Substitutions in a minibinder against an Echinostoma caproni protein

The target was the alpha-type protein kinase domain-containing protein of Echinostoma caproni.

Target sequence: MWRSAYTRVLNSCDPWEKLKLDRLPIEVAQRYRYNAVKKKWVEDTVQIRMEEQSFSRGAMRECFRAKKLSNFSLSNDWSHASNLVAKRYIDSVDSNVYFDDVRLQMDAKLWGEEFSRQPAIARKLRTLP

Starting binder: SPPRITAEQLREFRAAILARVAQAFAAAASGGRRREPFGPPADVIRRPSRPPSPGSAYTIGSADSLRLFDEFFNQ

Predicted starting complex, target first:
């Protein structure tokens, strides 16, 4: 069977491999995505595998490695699953904090994209009649 | 008992993240090569509540989209 050669090629491109995430259980998680343009939340589900112990901790939050199947996947091909980082607060906080954080990040992303658009548009707005 | 995060601490933390995000976008805009500091979107996820582990919420995204958070943590 050539599976180990195939796995070797795929694993050379997967920086999450050494943590043996593929041995973790598959979980169905509820996902909430914020559309900053429309100011609306969209809800769906995703399949994930997440490590039980954090790999990094800061002053307020800790980080976990995870893999997520593509929502486009027609097969359960975890060899091409997306490499993600999950973060949570070390101290217990209200769940609304996570929604506020994501909304802030997505609003900042939109704001940065708008700001990096044309200086010519910004120049026109500064022109007085 | 360990100290809880106050609303003021949370606001300050978020303001620092926003400032770092704005700096990253400004640097990308001036640098000649466009880099998207956050890449794909960040999301909230909730894992189901199951014994023995209760369900919990997380912010989740690619390493690139959360890069500033990782740098912030490691300060």
């Amino acid at each position: 069977m050539w599976r180990s050669a195939y796995t070797r090629v795929l694993n050379s491109c997967d920086p999450w491999e050494k943590l043996k995430l593929d041995r973790l259980p598959i979980e169905v998680a509820q996902r909430y995505r914020y559309n900053a343009v429309k100011k609306k939340w969209v809800e769906d589900t995703v399949q994930i595998r997440m490590e039980e112990q954090s790999f990094s901790r800061g002053a307020m939050r800790e980080c976990f490695r995870a893999k997520k199947l593509s929502n486009f996947s027609l097969s359960n091909d975890w060899s091409h699953a997306s490499n993600l980082v999950a973060k949570r607060y070390i101290d217990s906080v209200d769940s609304n904090v996570y929604f506020d954080d994501v909304r802030l990040q997505m609003d900042a992303k939109l704001w940065g994209e708008e700001f990096s658009r044309q200086p010519a548009i910004a120049r026109k707005l500064r022109t007085l009649p | 008992s360990p100290p809880r995060i106050t609303a003021e601490q949370l606001r300050e933390f978020r303001a620092a993240i926003l400032a770092r995000v704005a700096q990253a976008f400004a640097a990308a805009a001036s640098g000649g090569r466009r880099r998207e500091p956050f890449g794909p979107p960040a999301d909230v996820i909730r894992r189901p509540s199951r014994p023995p582990s209760p369900g919990s919420a997380y912010t989740i995204g690619s390493a690139d989209s959360l890069r500033l958070f990782d740098e912030f943590f490691n300060q």

Every structure and every effect on binding was predicted by computer, not measured.

1. The first round made Q23E and R47K in the binder. Q23 had no stable contact, while R47 formed a salt bridge with target E27 and lay against M50. The predicted effect was neutral, so the starting binder remained the working design. K47 kept the bridge and traded target M50 for I48, and E23 stayed free. Preserving the positive charge probably sufficed.

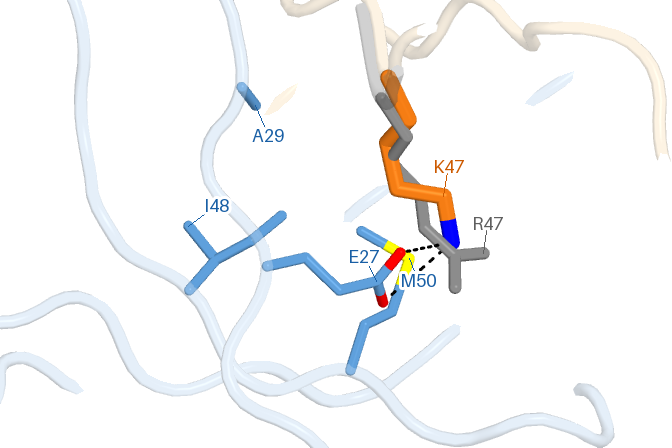
R47K, with the old side chain in gray, the new one in orange and target E27, A29, I48 and M50 in blue. The close-ups each come from a single predicted structure, whose polar contacts are dashed; only those that persist from model to model count as bonds in the text.

2. R46W was paired with F69T. In the binder's first strand, R46 touched target Y32 and hydrogen-bonded to S95 and, backbone to backbone, to Q30; F69 rested on target Q105. The predicted effect was negligible. W46 kept only the backbone bond and T69 grazed Q105, suggesting that neither old side chain was essential.

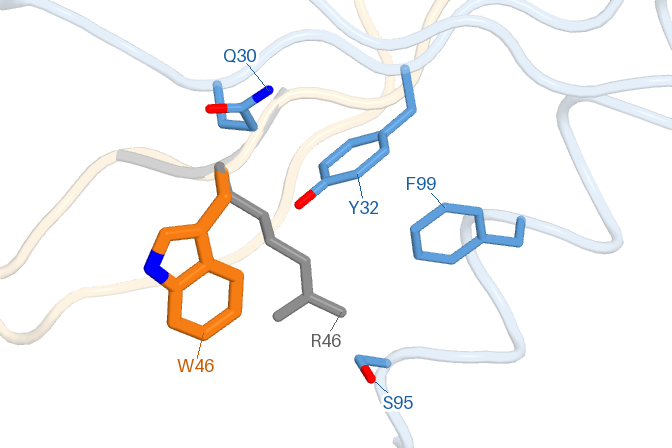
R46W beside target Q30, Y32, S95 and F99.

3. R46L replaced the same arginine, and P48Q a loop proline that skimmed target V28. Again the predicted effect was neutral. L46 retained target Q30 and Y32 but not S95, and Q48 stayed peripheral. Strand pairing relies on the main chain, which may explain the tolerance at position 46.

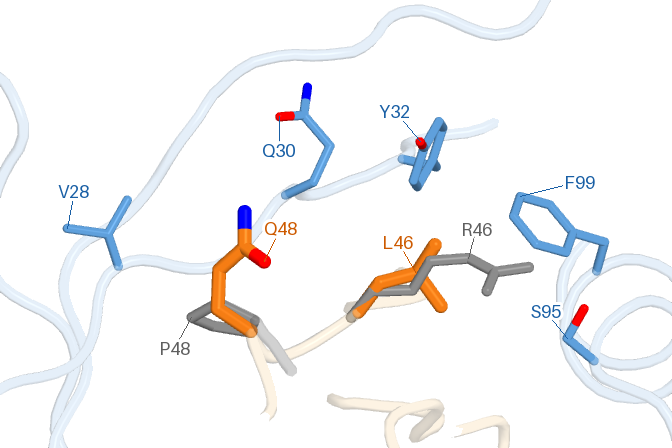
R46L and P48Q with target V28, Q30, Y32 and S95.

4. R4L and S62M changed binder residues that brushed the target, at D91 and at N83 and L84 respectively. The pair had no appreciable predicted effect. L4 made no lasting contact and M62 only grazed target L84, so there was probably little to lose or gain.

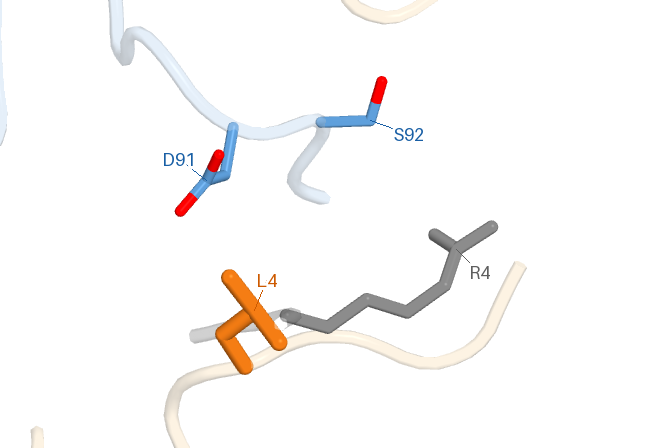
R4L near target D91 and S92.

5. Next came V44P and R47H. Binder V44 paired with the backbone of target Y32 and nestled among Y32, W41, Y98, F99 and V102, while R47 bridged to target E27. The predicted effect was neutral. P44 kept all those partners but Y98, and H47 hydrogen-bonded to E27. Proline's nonpolar ring apparently stood in for valine.

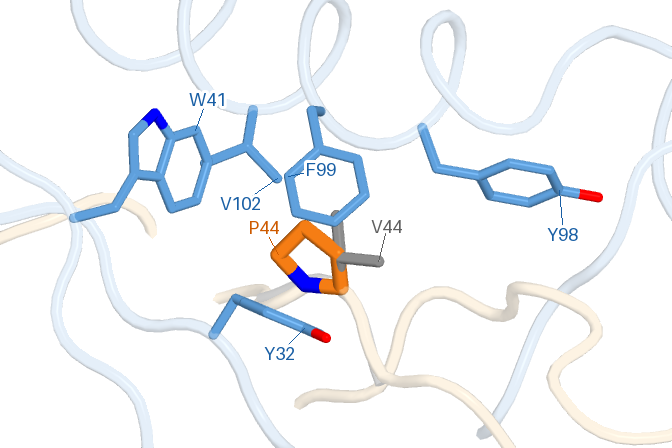
V44P among target Y32, W41, Y98, F99 and V102.

6. I17W altered a residue of the binder's first helix with no regular partner, and R46S shortened the arginine beside target Y32 and S95. The prediction hardly moved. W17 reached target Q105, and S46 kept the backbone bond to Q30, again suggesting that the side chain at 46 mattered little.

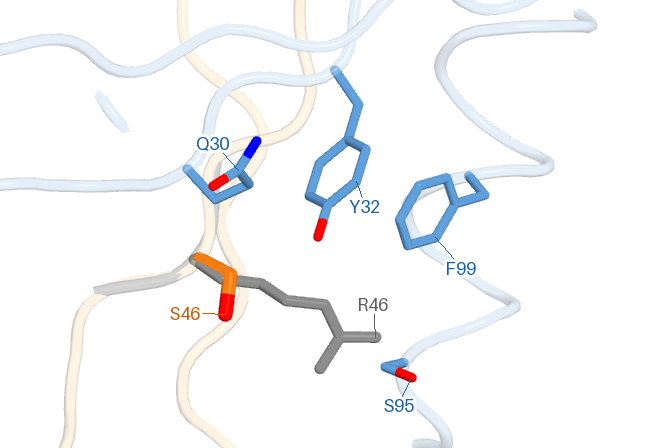
R46S beside target Q30, Y32, S95 and F99.

7. P3F and F73L lay near the binder's ends, where P3 skimmed target D91 and F73 leaned on target R61. Their predicted effect was neutral, leaving the starting binder as the working design. F3 found no stable partner and L73 merely brushed target L104, so the old contacts seemed dispensable.

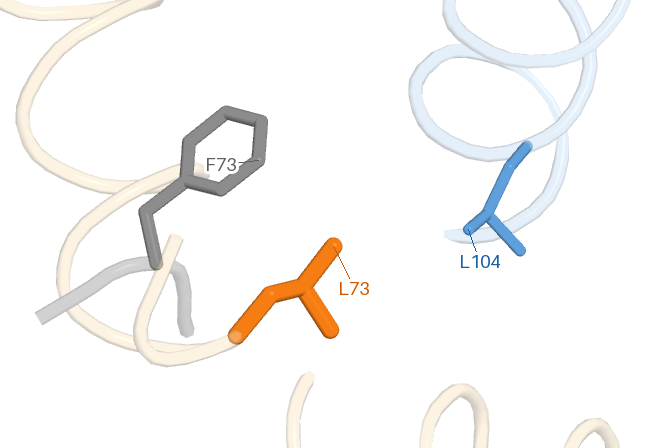
F73L near target L104, with the old binder laid onto the new pose.

8. L18F and S30A both fell in the first helix. L18 sat against target L104, A108 and W111, whereas S30 had no consistent contact. The predicted effect was positive, and both entered the working design. F18 kept leucine's partners and added target D107, while binder I17 and V21 gained contact with target Q105. The larger ring plausibly covered this mostly nonpolar helix face better. A30 only grazed target S116, although its contribution could not be separated.

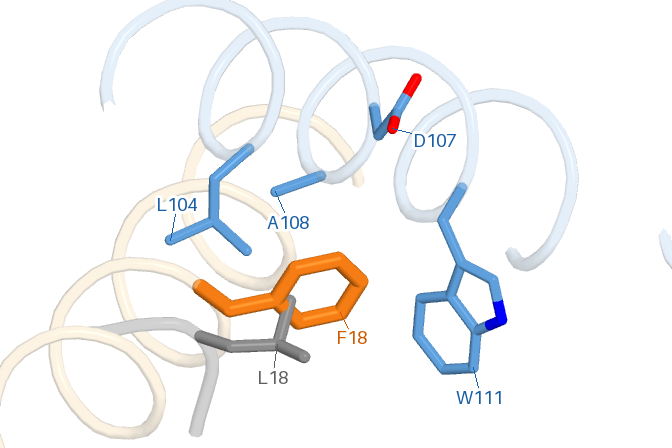
L18F against target L104, D107, A108 and W111.

9. A22E and A26Q replaced binder alanines, the first facing target A108 and W111 and the second G112. Here the predicted effect was negative, and the pair was dropped. E22 scarcely reached target F115, Q26 had no stable contact, and the binder shifted, taking its I5 off target M60, Y89 and D91. Long polar side chains probably fitted poorly where the helices ran close together.

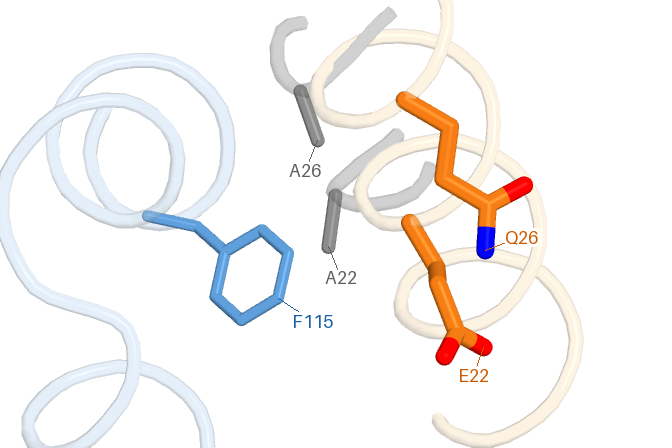
A22E and A26Q with target F115, the old binder laid onto the new pose.

10. I17W returned alongside F73V. By now I17 lay against target L104 and Q105, and F73 lightly touched target C63 and K87. The predicted effect was negative. W17 kept the same partners and V73 met target M60, but binder I5 and L10 lost target Y89. Because I17W had been tolerated in round 6, the cause may have been V73, or crowding of the tryptophan beside the newer F18.

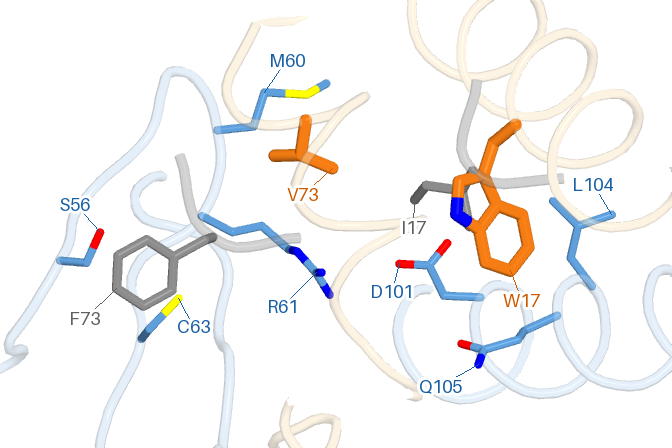
I17W and F73V with target M60, C63, L104 and Q105.

11. D43V and A63E followed. In the first strand, D43 touched target R31 and formed a salt bridge with R33; in the second helix, A63 contacted target W16 and N83. The predicted effect was positive, and both were kept. V43 took over from binder V44, pairing with the backbone of target Y32 and settling among Y32, Y98, F99 and V102, while V44 moved to target R31. The strand had thus slipped by one residue, probably because valine suited this hydrophobic pocket as aspartate could not. E63 still touched target W16 and may also have contributed.

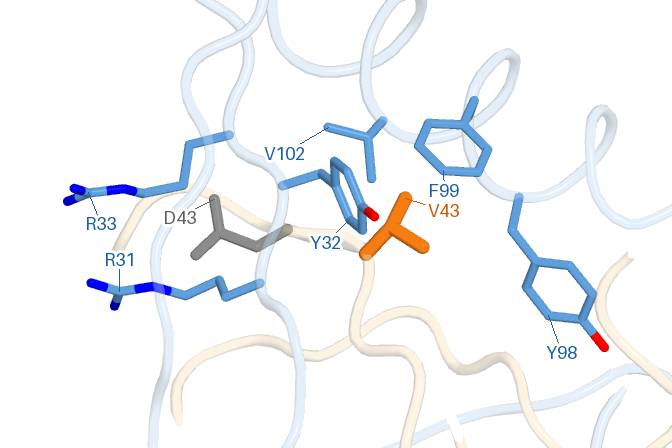
D43V with target R31, Y32, R33, Y98, F99 and V102.

12. P2R changed a binder residue without a stable contact, and V21F one seated against target Q105, A108 and K109. A strongly negative predicted effect followed. R2 bridged to target D91 but approached the like-charged R57. F21 retained only Q105, and binder A22 lost target W111. The ring may have wedged the helices apart, with charge repulsion possibly adding to the cost.

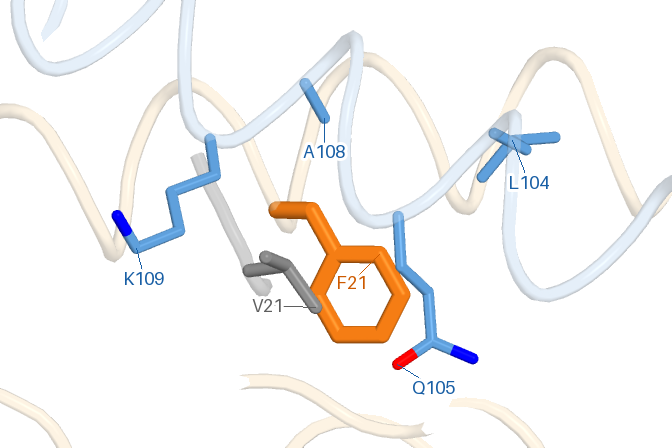
V21F beside target L104, Q105, A108 and K109.

13. This round combined A22V and G61I. A22 touched target A108 and W111, and G61, in the second strand, paired with the backbone of target V85. The predicted effect was positive, so both joined the working design. V22 kept only A108, I61 preserved the backbone bond, and binder F69 gained contacts with target Q105 and M106. The local contacts did not explain the gain, though isoleucine favors strands and may have steadied this one.

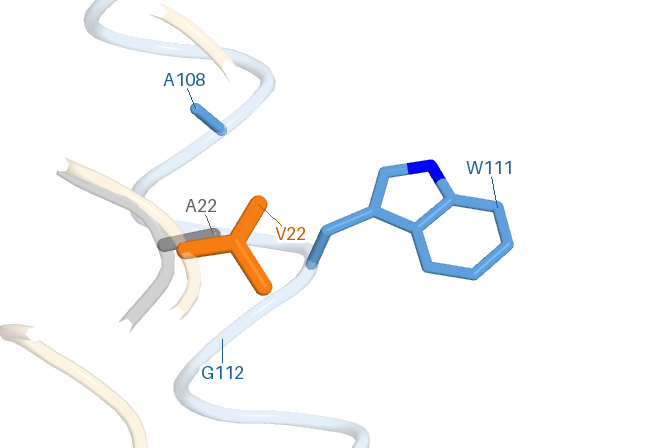
A22V facing target A108, W111 and G112.

14. R14Q came with T59L. Binder R14 formed salt bridges with target D100 and D101, hydrogen-bonded to the V97 backbone and touched L104; T59 paired with the backbone of target K87. The predicted effect was strongly negative. Q14 held no contact, L59 exchanged its backbone bond for contact with target M50 and A86, and the binder shifted. Losing either the charge pairing or the strand pairing could have been responsible.

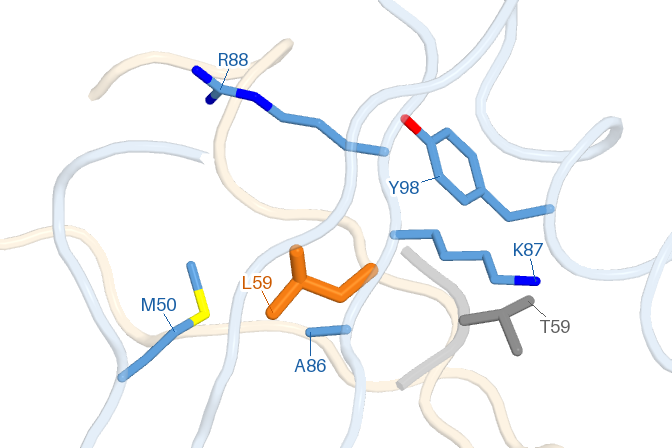
T59L with target M50, A86, K87 and R88, the old binder laid onto the new pose.

15. P2R was tried again, now with Q75D; neither original residue had a regular partner. The predicted effect proved negative. R2 bridged to target D91 and D75 hydrogen-bonded to the backbone of target A59, but binder P41 and A42 lost target M106 and R33, respectively. New polar contacts at flexible ends apparently did not repay losses elsewhere.

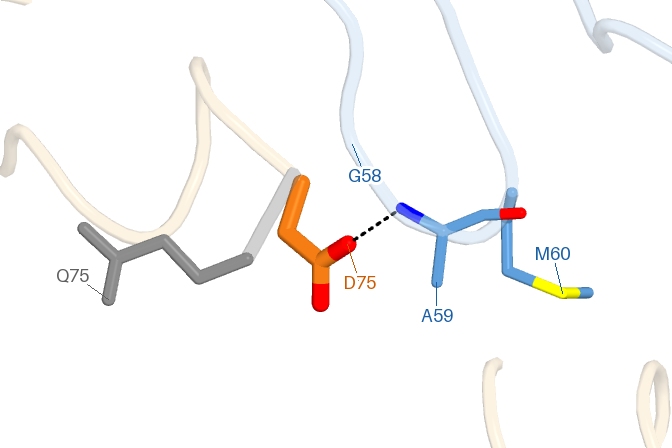
Q75D near target G58, A59 and M60, with the old binder laid onto the new pose.

16. V22N and V43R replaced the binder valines resting on target A108 and in the pocket around target Y32. The predicted effect was strongly negative. No reliable arrangement of the complex emerged, so new contacts could not be assigned. Burying arginine's charge in a hydrophobic pocket was a likely obstacle, though the polar N22 may have shared the blame.

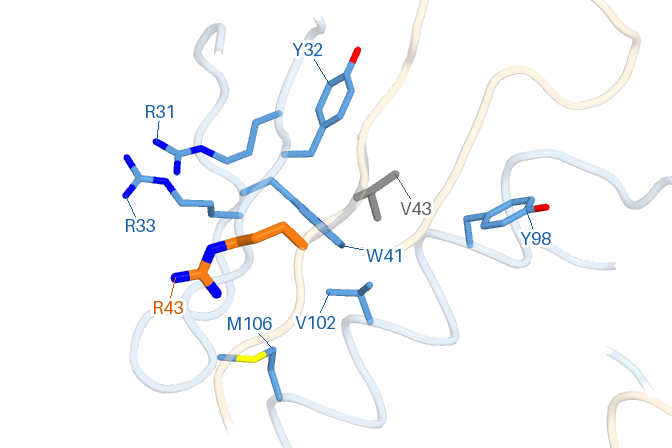
V43R with target Y32, W41, Y98 and V102.

The best design was the working design from round 13, carrying L18F, A22V, S30A, D43V, G61I and A63E. Their combined predicted effect relative to the start was strongly positive, and the interface was modelled with confidence.

Final binder: SPPRITAEQLREFRAAIFARVVQAFAAAAAGGRRREPFGPPAVVIRRPSRPPSPGSAYTIISEDSLRLFDEFFNQ

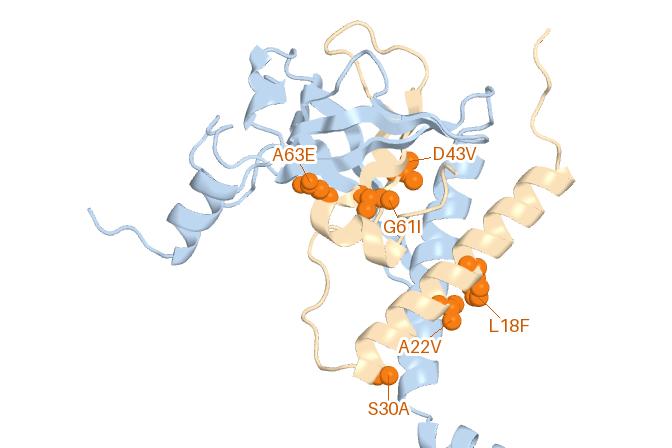
The final complex, with the target in pale blue, the binder in pale orange and the substituted side chains as orange spheres.

The predictions favored a nonpolar helix face along target L104, A108, W111 and G112, with phenylalanine at binder position 18 and compact residues at 21, 22 and 26. Binder R14 supplied a positive charge for target D100 and D101, while the hydrophobic I5, L10 and F13 covered the patch around target Y89. They also favored valine at binder position 43, in the pocket of target Y32, Y98, F99 and V102, and backbone pairing from binder positions 43, 45, 59 and 61, all held by beta-branched residues in the best design.

Because substitutions came in pairs, individual blame remained an inference. The predictions disfavored designs with a bulky ring at binder position 21, polar residues at 22 and 26, arginine at 2 or 43, W17 together with V73, or the joint loss of R14 and T59.